The surface this nanobody covers on hydrogenase maturation factor HypA, from Chloroflexota, is a group of β-strands and an adjoining helix, where charged side chains lie among small hydrophobic ones. All structures and binding effects here come from computation, not experiment, and may be mistaken.

Target sequence: MALARNIIDIAVAAAEKEKADRIIGVNVVVGELRGIIPAQLIFCFGLMSENTLAAGAHLNLETRPLLGRCRTCQEDFAVKDYMYVCPRCEGQDIEIVSGTELRVRDIEVE

Starting nanobody, numbered sequentially along its chain: QVQLVESGGGLVQVGGSLRLSCVVSGSVRTLGFMGWYRQAPGKRREMVADIDFLGNAYYAGSVKGRFTISRDNAKKTSYLQMNNVKPEDTGVYYCRLDAGEIYWGQGTQVTVSS

Here is the predicted structure of the unmutated complex.
């Protein structure tokens, strides 16, 4: 519920700044590490957007994979499960470079 | 078609400042995330700074406090102000637009000399 409200507030504020009449779509980037269940977020968004500029808008979720970077090898790799280990050198000095996002990319208005 | 054109690269002394610009031209439905990435020789392209359509900026740890990203949506332009540059800041800087599809500029060289 709180996450859907935050998305709606961001989208409405942006639409008001552009003096839009209605929001028809909201495009959100969600990192894999966030553990968000898309169907639940979309459902909550639909309920909470009623009586706002975002009523009836589509919530589009783009997932970003969990990627690590081995600081020794300087190579990115997909982190699977909880294995923060470089597949090339087996090093454990891993930086997370993707997968933690929760951001509104843009909105579609009319 | 969408084009991203960087400018402002060049040679800068350690501790100096440089400002990069990226202009988006062509038809794009919305401006989404605008960002700057860099690639040093022998390394992968890495994020330097990113700014959302509301103006909230995000930075790589290595540049936080030294670099500032900003955008002018009316001019379809993003800026990267690079202050207190270090030798490790040397590389090719690419602007990036994430408008659902990802667009890249051709890159501009920044060289930090001692």
């Amino acid at each position: 519920m709180a996450l859907a409200r935050n998305i709606i507030d961001i989208a409405v504020a942006a639409a008001e700044k552009e003096k839009a009449d209605r929001i028809i779509g909201v495009n959100v980037v969600v990192g894999e590490l966030r553990g968000i269940i898309p169907a639940q977020l979309i459902f909550c968004f639909g309920l909470m957007s009623e009586n706002t500029l975002a009523a009836g808008a589509h919530l589009n979720l783009e997932t970003r994979p969990l990627l690590g970077r081995c600081r020794t090898c300087q190579e990115d790799f997909a982190v699977k499960d909880y294995m923060y280990v470089c597949p090339r050198c087996e090093g454990q000095d891993i930086e997370i470079v993707s997968g933690t996002e929760l951001r509104v990319r843009d909105i579609e208005v009319e | 078609q969408v084009q991203l054109v960087e400018s402002g690269g060049g040679l800068v002394q350690v501790g100096g400042s440089l400002r990069l610009s990226c202009v988006v031209s062509g038809s794009v439905r919305t401006l989404g995330f605008m960002g700057w990435y860099r690639q040093a020789p022998g390394k992968r392209r890495e994020m330097v700074a990113d700014i959302d359509f509301l103006g909230n900026a995000y930075y790589a740890g290595s540049v936080k406090g030294r670099f500032t990203i900003s955008r002018d949506n009316a001019k379809k332009t993003s800026y990267l102000q690079m202050n207190n540059v270090k030798p490790e800041d040397t590389g090719v800087y690419y602007c990036r637009l994430d408008a659902g599809e990802i667009y890249w500029g051709q890159g501009t060289q920044v060289t930090v000399s001692s």

Initially, the binder's CDR1 and CDR2 lie against the target strand running from Arg103 to Ile107, and CDR2 also reaches the target's helix at Ala14. CDR3 faces the target's Arg64 and Arg105. This design is the first baseline. Each mutant is made from the current baseline and compared with it, and every replacement is in the binder.

Leu54Phe/Arg96Lys changes a CDR2 leucine resting on the target's Ala14 and a CDR3 arginine near the target's like-charged Arg64. The mutant is predicted to bind far worse, and no reliable binding mode emerges. The ring may be too bulky beside the helix, but either replacement could be responsible.

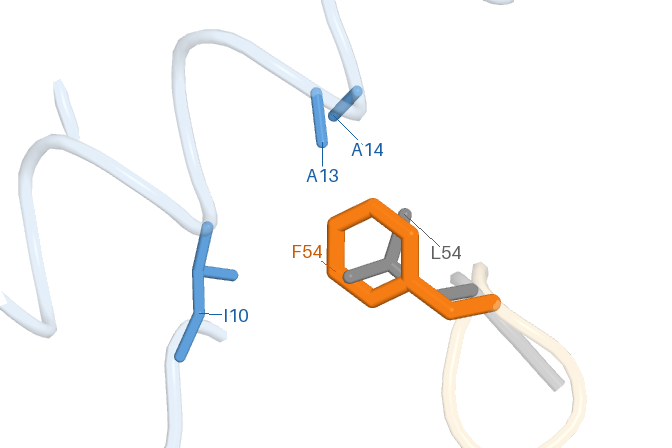
Leu54Phe beside the target's Ile10, Ala13 and Ala14, with the old side chain gray, the new one orange and target residues blue. Only one of the repeated predictions is pictured each time, with dashes for its possible hydrogen bonds; the text counts only contacts that most of the models share.

Asp98Trp replaces a CDR3 acid that forms salt bridges with the target's Arg64 and Arg105, close to its Glu62. Predicted binding diminishes sharply, and the nanobody's placement becomes uncertain. A large neutral ring is probably a poor substitute for a carboxylate between arginines.

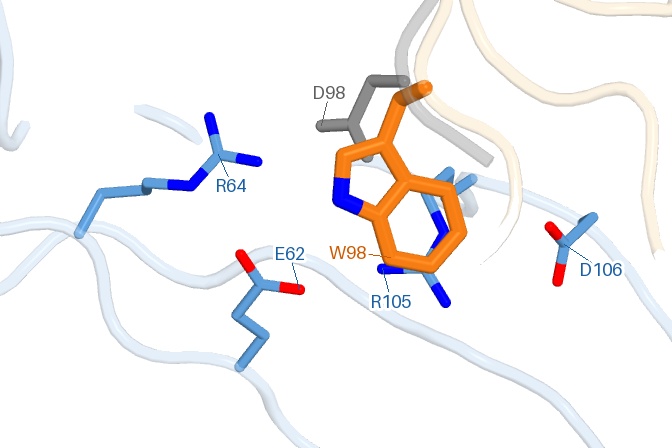
Asp98Trp with the target's Glu62, Arg64, Arg105 and Asp106.

In Phe33Pro/Gly100Ala, the CDR1 phenylalanine lies across the target's Val29, Arg103, Val104 and Arg105, while the CDR3 glycine only grazes that same Arg105. The pair is predicted to bind much worse, with no dependable complex. Losing the ring's broad contact is a plausible cause, though the two effects cannot be separated here.

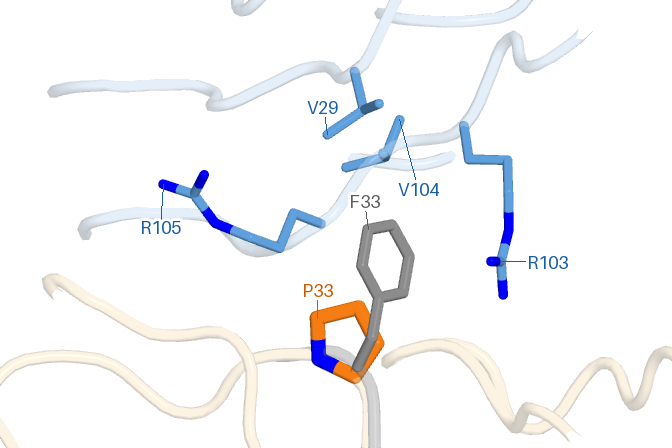
Phe33Pro with the target's Val29, Arg103, Val104 and Arg105.

Leu31Val shortens a CDR1 side chain that makes only glancing contact with the target's Arg105 and Asp106. This is predicted to diminish binding greatly, leaving the binding mode unresolved. Such light contacts do not explain the loss, although valine's branching next to the backbone might disturb the loop.

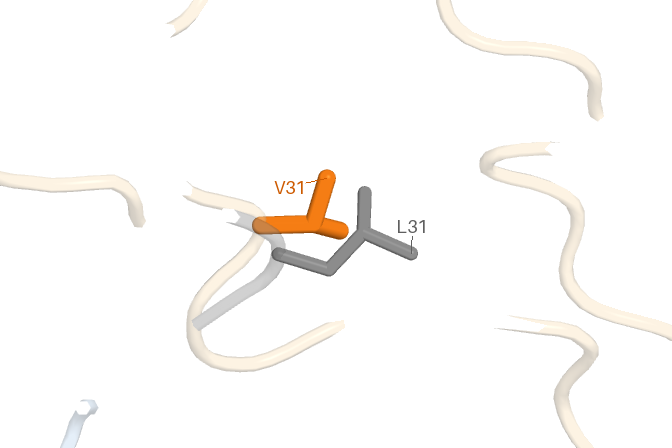
Leu31Val, with no target residue near enough to be drawn.

Leu31Gln puts a polar amide in place of the same lightly engaged leucine. The mutant is predicted to bind better and becomes the baseline. Gln31 hydrogen-bonds to the target's Glu18 and Ile107 backbone and rests against its Asp106. Nearby, the binder's Gly32 gains a backbone-to-backbone hydrogen bond with target Arg105, and its Arg29 bonds to the target's Ile107 backbone, while its Thr30 lets go of target Asp106. Glutamine seems to have the reach and polarity to link the helix and strand, settling CDR1 along the strand.

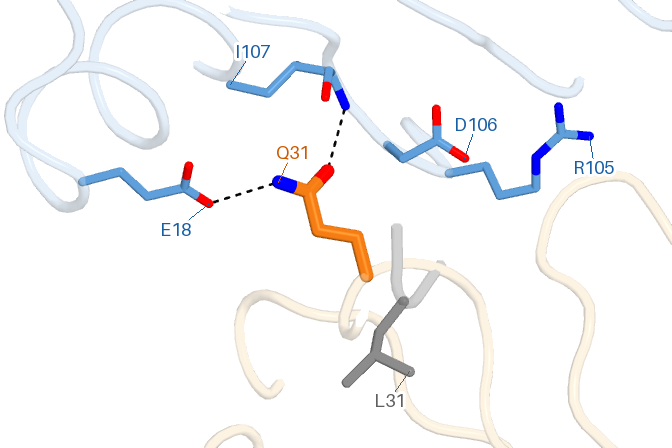
Leu31Gln with the target's Glu18, Arg105, Asp106 and Ile107.

Gln31Phe exchanges that amide, with its bonds to the target's Glu18 and Ile107, for an aromatic ring. Binding is predicted to be far worse, and the model finds no convincing arrangement. Phenylalanine cannot supply those side-chain hydrogen bonds. Since glutamine also outperforms leucine and valine in the predictions, the site appears to favor a polar group over a hydrophobic one.

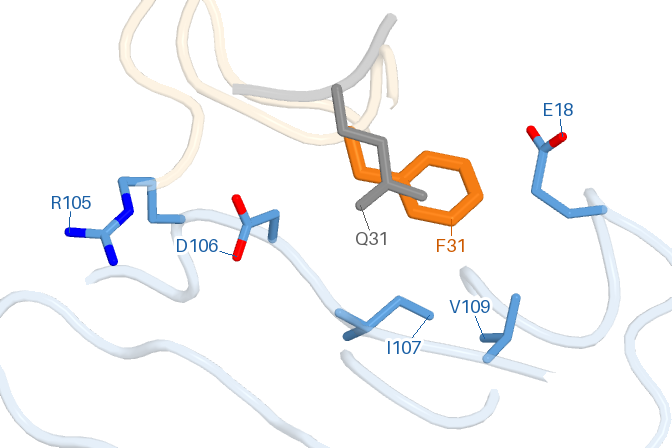
Gln31Phe with the target's Glu18, Asp106, Ile107 and Val109.

Phe33Ile alters only the ring that covers the target's Val29 and Arg103 through Arg105. A steep drop in binding is predicted, with no trustworthy placement. Hydrophobicity alone appears insufficient: a flat ring can probably spread over the valines and arginine stems in a way that branched isoleucine cannot.

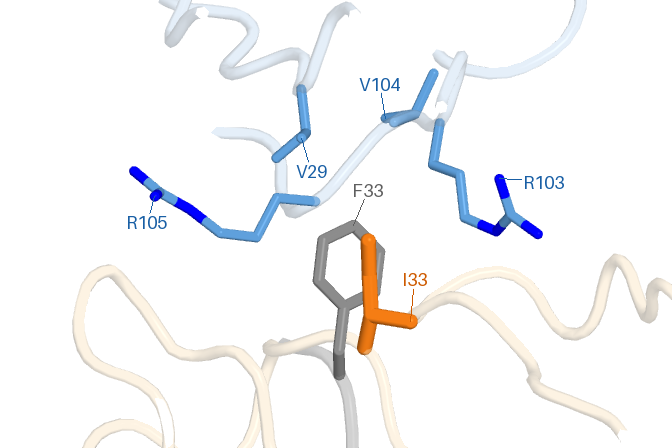
Phe33Ile with the target's Val29, Arg103, Val104 and Arg105.

Tyr58Arg replaces a CDR2 tyrosine that leans on the target's Arg103. It is predicted to boost binding and is carried into the baseline. Arg58 keeps that contact and adds a salt bridge to the target's Glu101, which apparently outweighs having the target's positive Arg64 and Arg103 nearby. The binder's framework also engages, with Glu46 pairing with target Arg69 and the Gly61 backbone bonding to target Glu95.

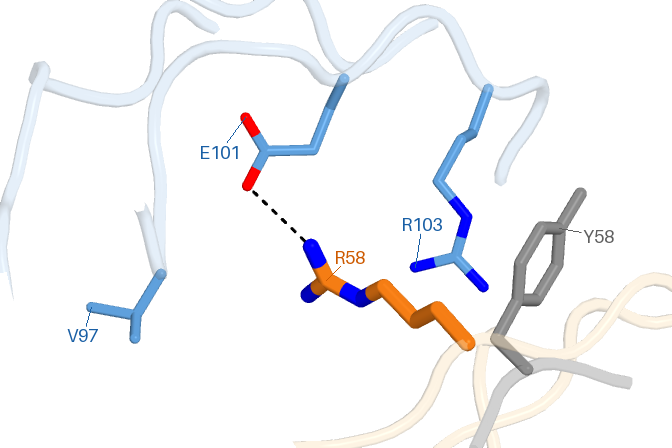
Tyr58Arg with the target's Val97, Glu101 and Arg103.

Asp98Tyr removes the acid that, in this baseline, pairs with the target's Arg64. The mutant is predicted to bind much worse and has no well-defined position on the target. As with tryptophan, the likely problem is a bulky ring that leaves the arginine without its countercharge.

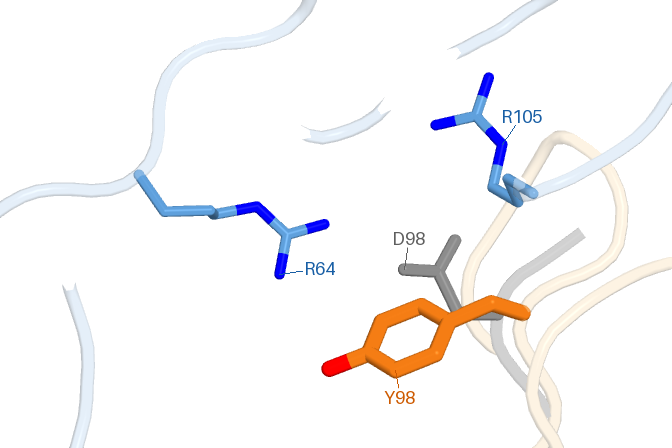
Asp98Tyr with the target's Arg64 and Arg105.

Leu54Ala/Arg58Gly trims two CDR2 residues: the leucine, now just brushing the target's Ile10, and the arginine that contacts the target's Glu101 and Arg103. Together they are predicted to diminish binding severely, and no credible complex forms in the model. Glycine gives up both the salt bridge and the packing, which could account for this, but the alanine may contribute.

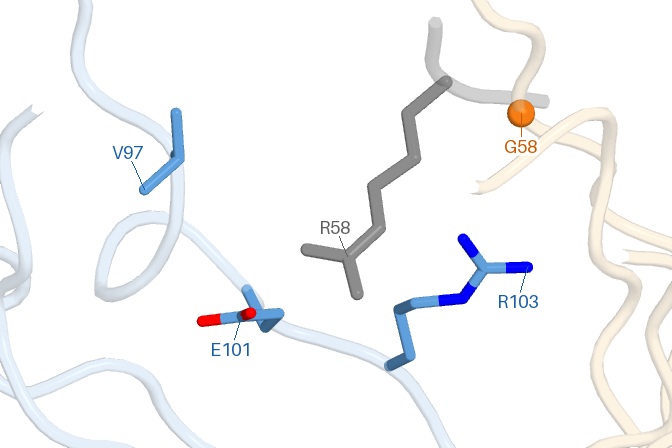
Arg58Gly with the target's Val97, Glu101 and Arg103.

Gly100Ala, now alone, adds a methyl group where CDR3 skims the target's Arg105. It is predicted to bind worse. The contact stays marginal, and the binder's Ala99 gains a backbone hydrogen bond to that arginine, while its Gly61 loses the bond to target Glu95. These contacts give no clear explanation, but the loop may prefer glycine's backbone freedom.

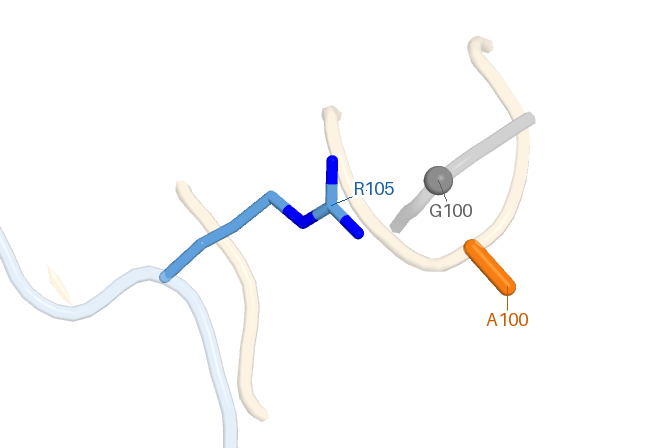
Gly100Ala beside the target's Arg105.

Asp98Glu lengthens the acid paired with the target's Arg64 by one carbon. The prediction is for far worse binding. Glu98 keeps that salt bridge, and both pairs with and lies against the target's Arg105, but it also approaches the target's acidic Glu62. Elsewhere, the binder's Arg44 comes near target Arg69, and its Arg29 loses the bond to target Ile107. The longer side chain may shift the nanobody unfavorably in this loop context, though the contacts hardly explain so large a drop.

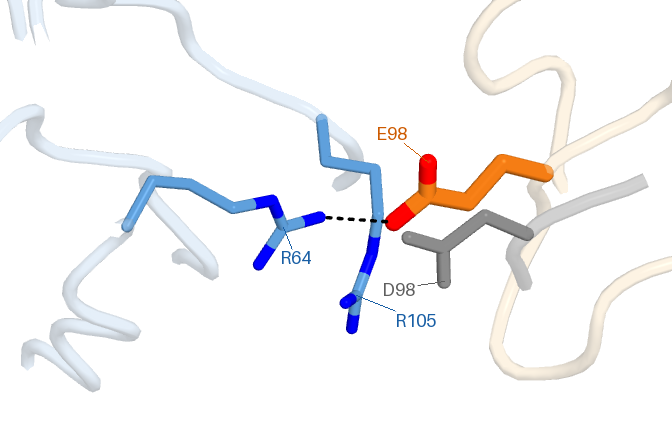
Asp98Glu with the target's Arg64 and Arg105.

Asp52Pro/Gly100Thr changes a CDR2 aspartate in faint contact with the target's Arg103 and Val104, along with the glycine beside the target's Arg105. This mutant is predicted to bind far worse, its binding mode undetermined. Both replacements restrict the backbone, so distorted loops are a possible cause, with neither singled out.

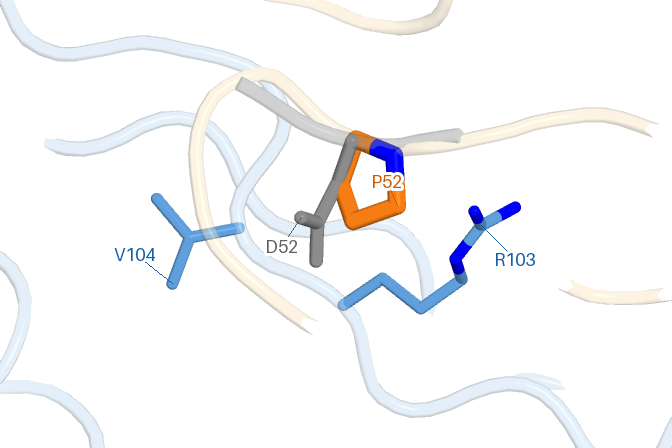
Asp52Pro with the target's Arg103 and Val104.

Asp50Val/Leu54Ile replaces the CDR2 acid that pairs with the target's Arg103 and the leucine at the edge of the target's Ile10. Predicted binding diminishes greatly, and the nanobody cannot be placed with confidence. The lost salt bridge is the more obvious suspect, although the isoleucine is not tested separately.

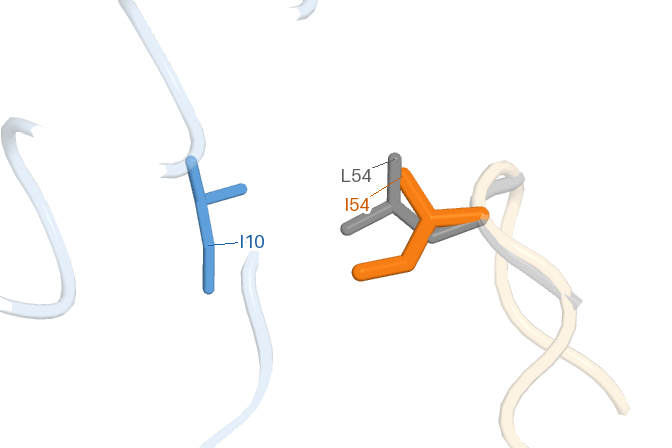
Leu54Ile beside the target's Ile10.

Arg58Lys/Gly100Asp changes the arginine bridging to the target's Glu101 and the glycine grazing its Arg105. The combination is predicted to bind much worse. Lys58 stays near the target's positive Arg103 without the salt bridge or packing, and Asp100 finds no steady partner. The binder's Gln31, Glu46 and Gly61 lose their links to target Glu18, Arg69 and Glu95, respectively. New bonds from the binder's Arg29 to target Glu108 and from its Arg44 to the target's Gln74 backbone evidently do not compensate. Lysine may lack the reach and flat tip of arginine, but the aspartate could also drive this rearrangement.

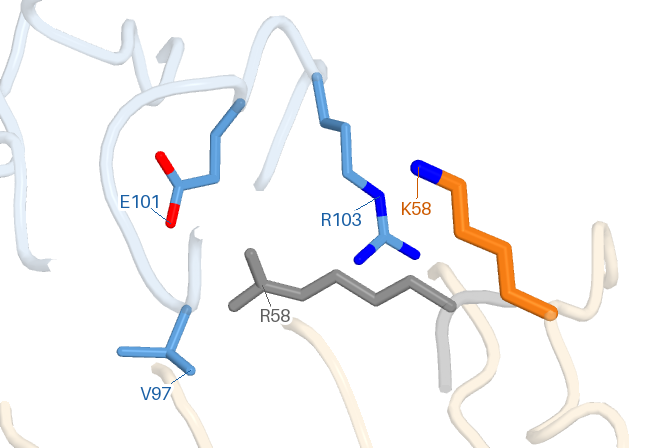
Arg58Lys with the target's Val97, Glu101 and Arg103.

Gly100Lys places a long, positive side chain where glycine skirts the target's Arg105. It is predicted to diminish binding. Lys100 forms a salt bridge with the target's Glu108, and the binder's Ala99 backbone bonds to target Arg105, but the binder's Phe33 slips off target Val104. An added peripheral ion pair may be worth less than the packing lost at the center.

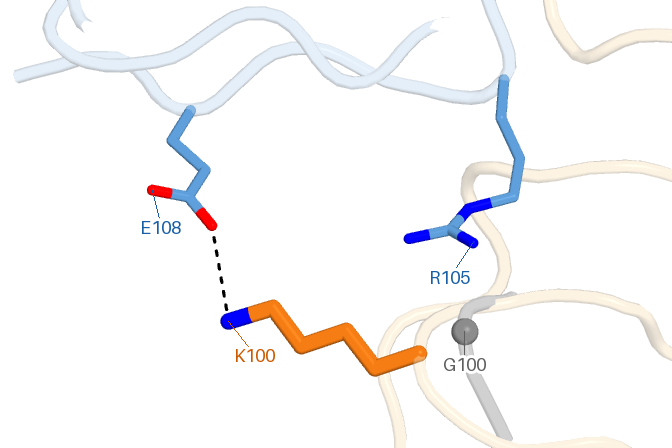
Gly100Lys with the target's Arg105 and Glu108.

Asp98Glu/Ala99Leu changes the acid paired with the target's Arg64 and the neighboring alanine, which lightly meets the target's Arg105 and Asp106. This mutant is predicted to bind better and takes over as the baseline. Glu98 bridges to the target's Arg64 and lies along its Arg105, still near its Glu62. Leu99 rests on target Asp106 and makes a backbone hydrogen bond to target Arg105.

Because Asp98Glu alone is predicted to bind far worse on the same background, the leucine makes the difference between those two mutants, perhaps by bracing CDR3 against the strand. Its packing looks more telling than its backbone bond, which also appears in Gly100Ala and Gly100Lys. Whether leucine would help without the glutamate is untested.

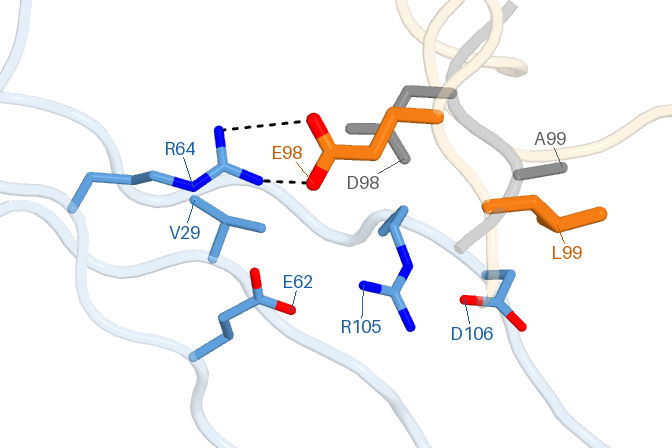
Asp98Glu/Ala99Leu with the target's Val29, Glu62, Arg64, Arg105 and Asp106.

Asp50Pro replaces the binder's salt-bridge partner for target Arg103, with no other change. Binding is predicted to be far worse, and no consistent complex results. Together with the mutant carrying valine here, this suggests that the charge matters, though proline may also deform the binder's backbone.

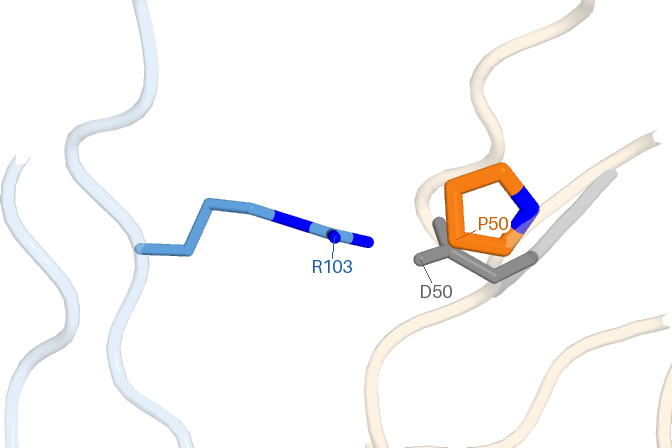
Asp50Pro beside the target's Arg103.

Phe53Pro removes a CDR2 ring seated against the target's Ala14, Val104 and Arg105. It is predicted to diminish binding drastically, leaving the docking uncertain. Proline is probably too small to fill the space between helix and strand, and it may also bend the loop.

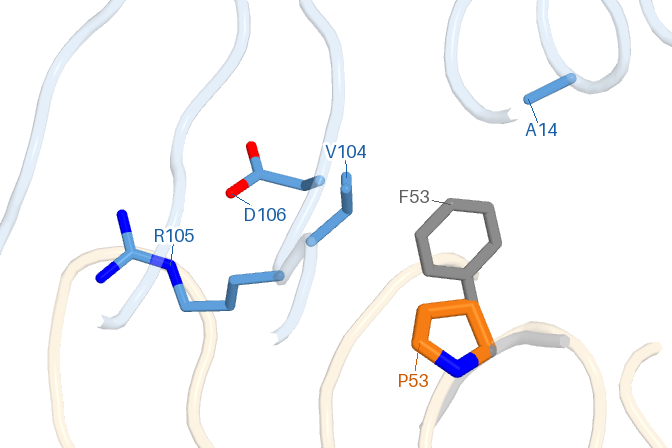
Phe53Pro with the target's Ala14, Val104, Arg105 and Asp106.

The best design overall carries Leu31Gln/Tyr58Arg/Asp98Glu/Ala99Leu. It is predicted to bind far better than the starting nanobody, and its interface is modelled with confidence.

Final nanobody: QVQLVESGGGLVQVGGSLRLSCVVSGSVRTQGFMGWYRQAPGKRREMVADIDFLGNARYAGSVKGRFTISRDNAKKTSYLQMNNVKPEDTGVYYCRLELGEIYWGQGTQVTVSS

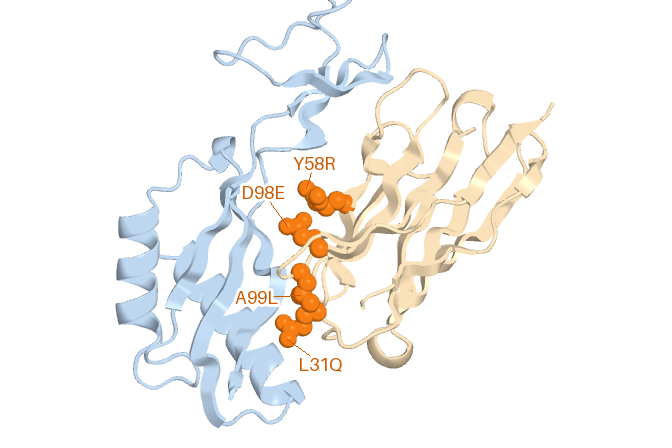
The whole final complex, with the target pale blue, the binder pale orange and side chains that differ from the start shown as orange spheres.

The predictions favor a binder that follows the target's Arg103 to Ile107 strand with both backbone hydrogen bonds and aromatic packing. Binder positions 33 and 53 are best left as phenylalanine, the first covering the target's Val29 and the strand, the second reaching to its Ala14. Position 31 favors glutamine, a polar side chain long enough to link the target's Glu18 and Ile107.

Around this core, the favored charges complement the target's. The binder's Asp50 meets target Arg103, its Arg58 meets target Glu101, and an acid at position 98 meets target Arg64, with glutamate favored there only alongside Leu99. At the margins, the binder's Arg29 and Glu46 pair with target Asp106 and Arg69, and its Leu54 touches target Ile10, though none of these is probed alone.

The predictions argue against hydrophobic residues at binder position 31, aromatics at 98, prolines in place of the contact residues, and trading away the ring at 33 or the acid at 50. They also favor keeping glycine at 100, where even a replacement that adds a salt bridge is predicted to bind worse.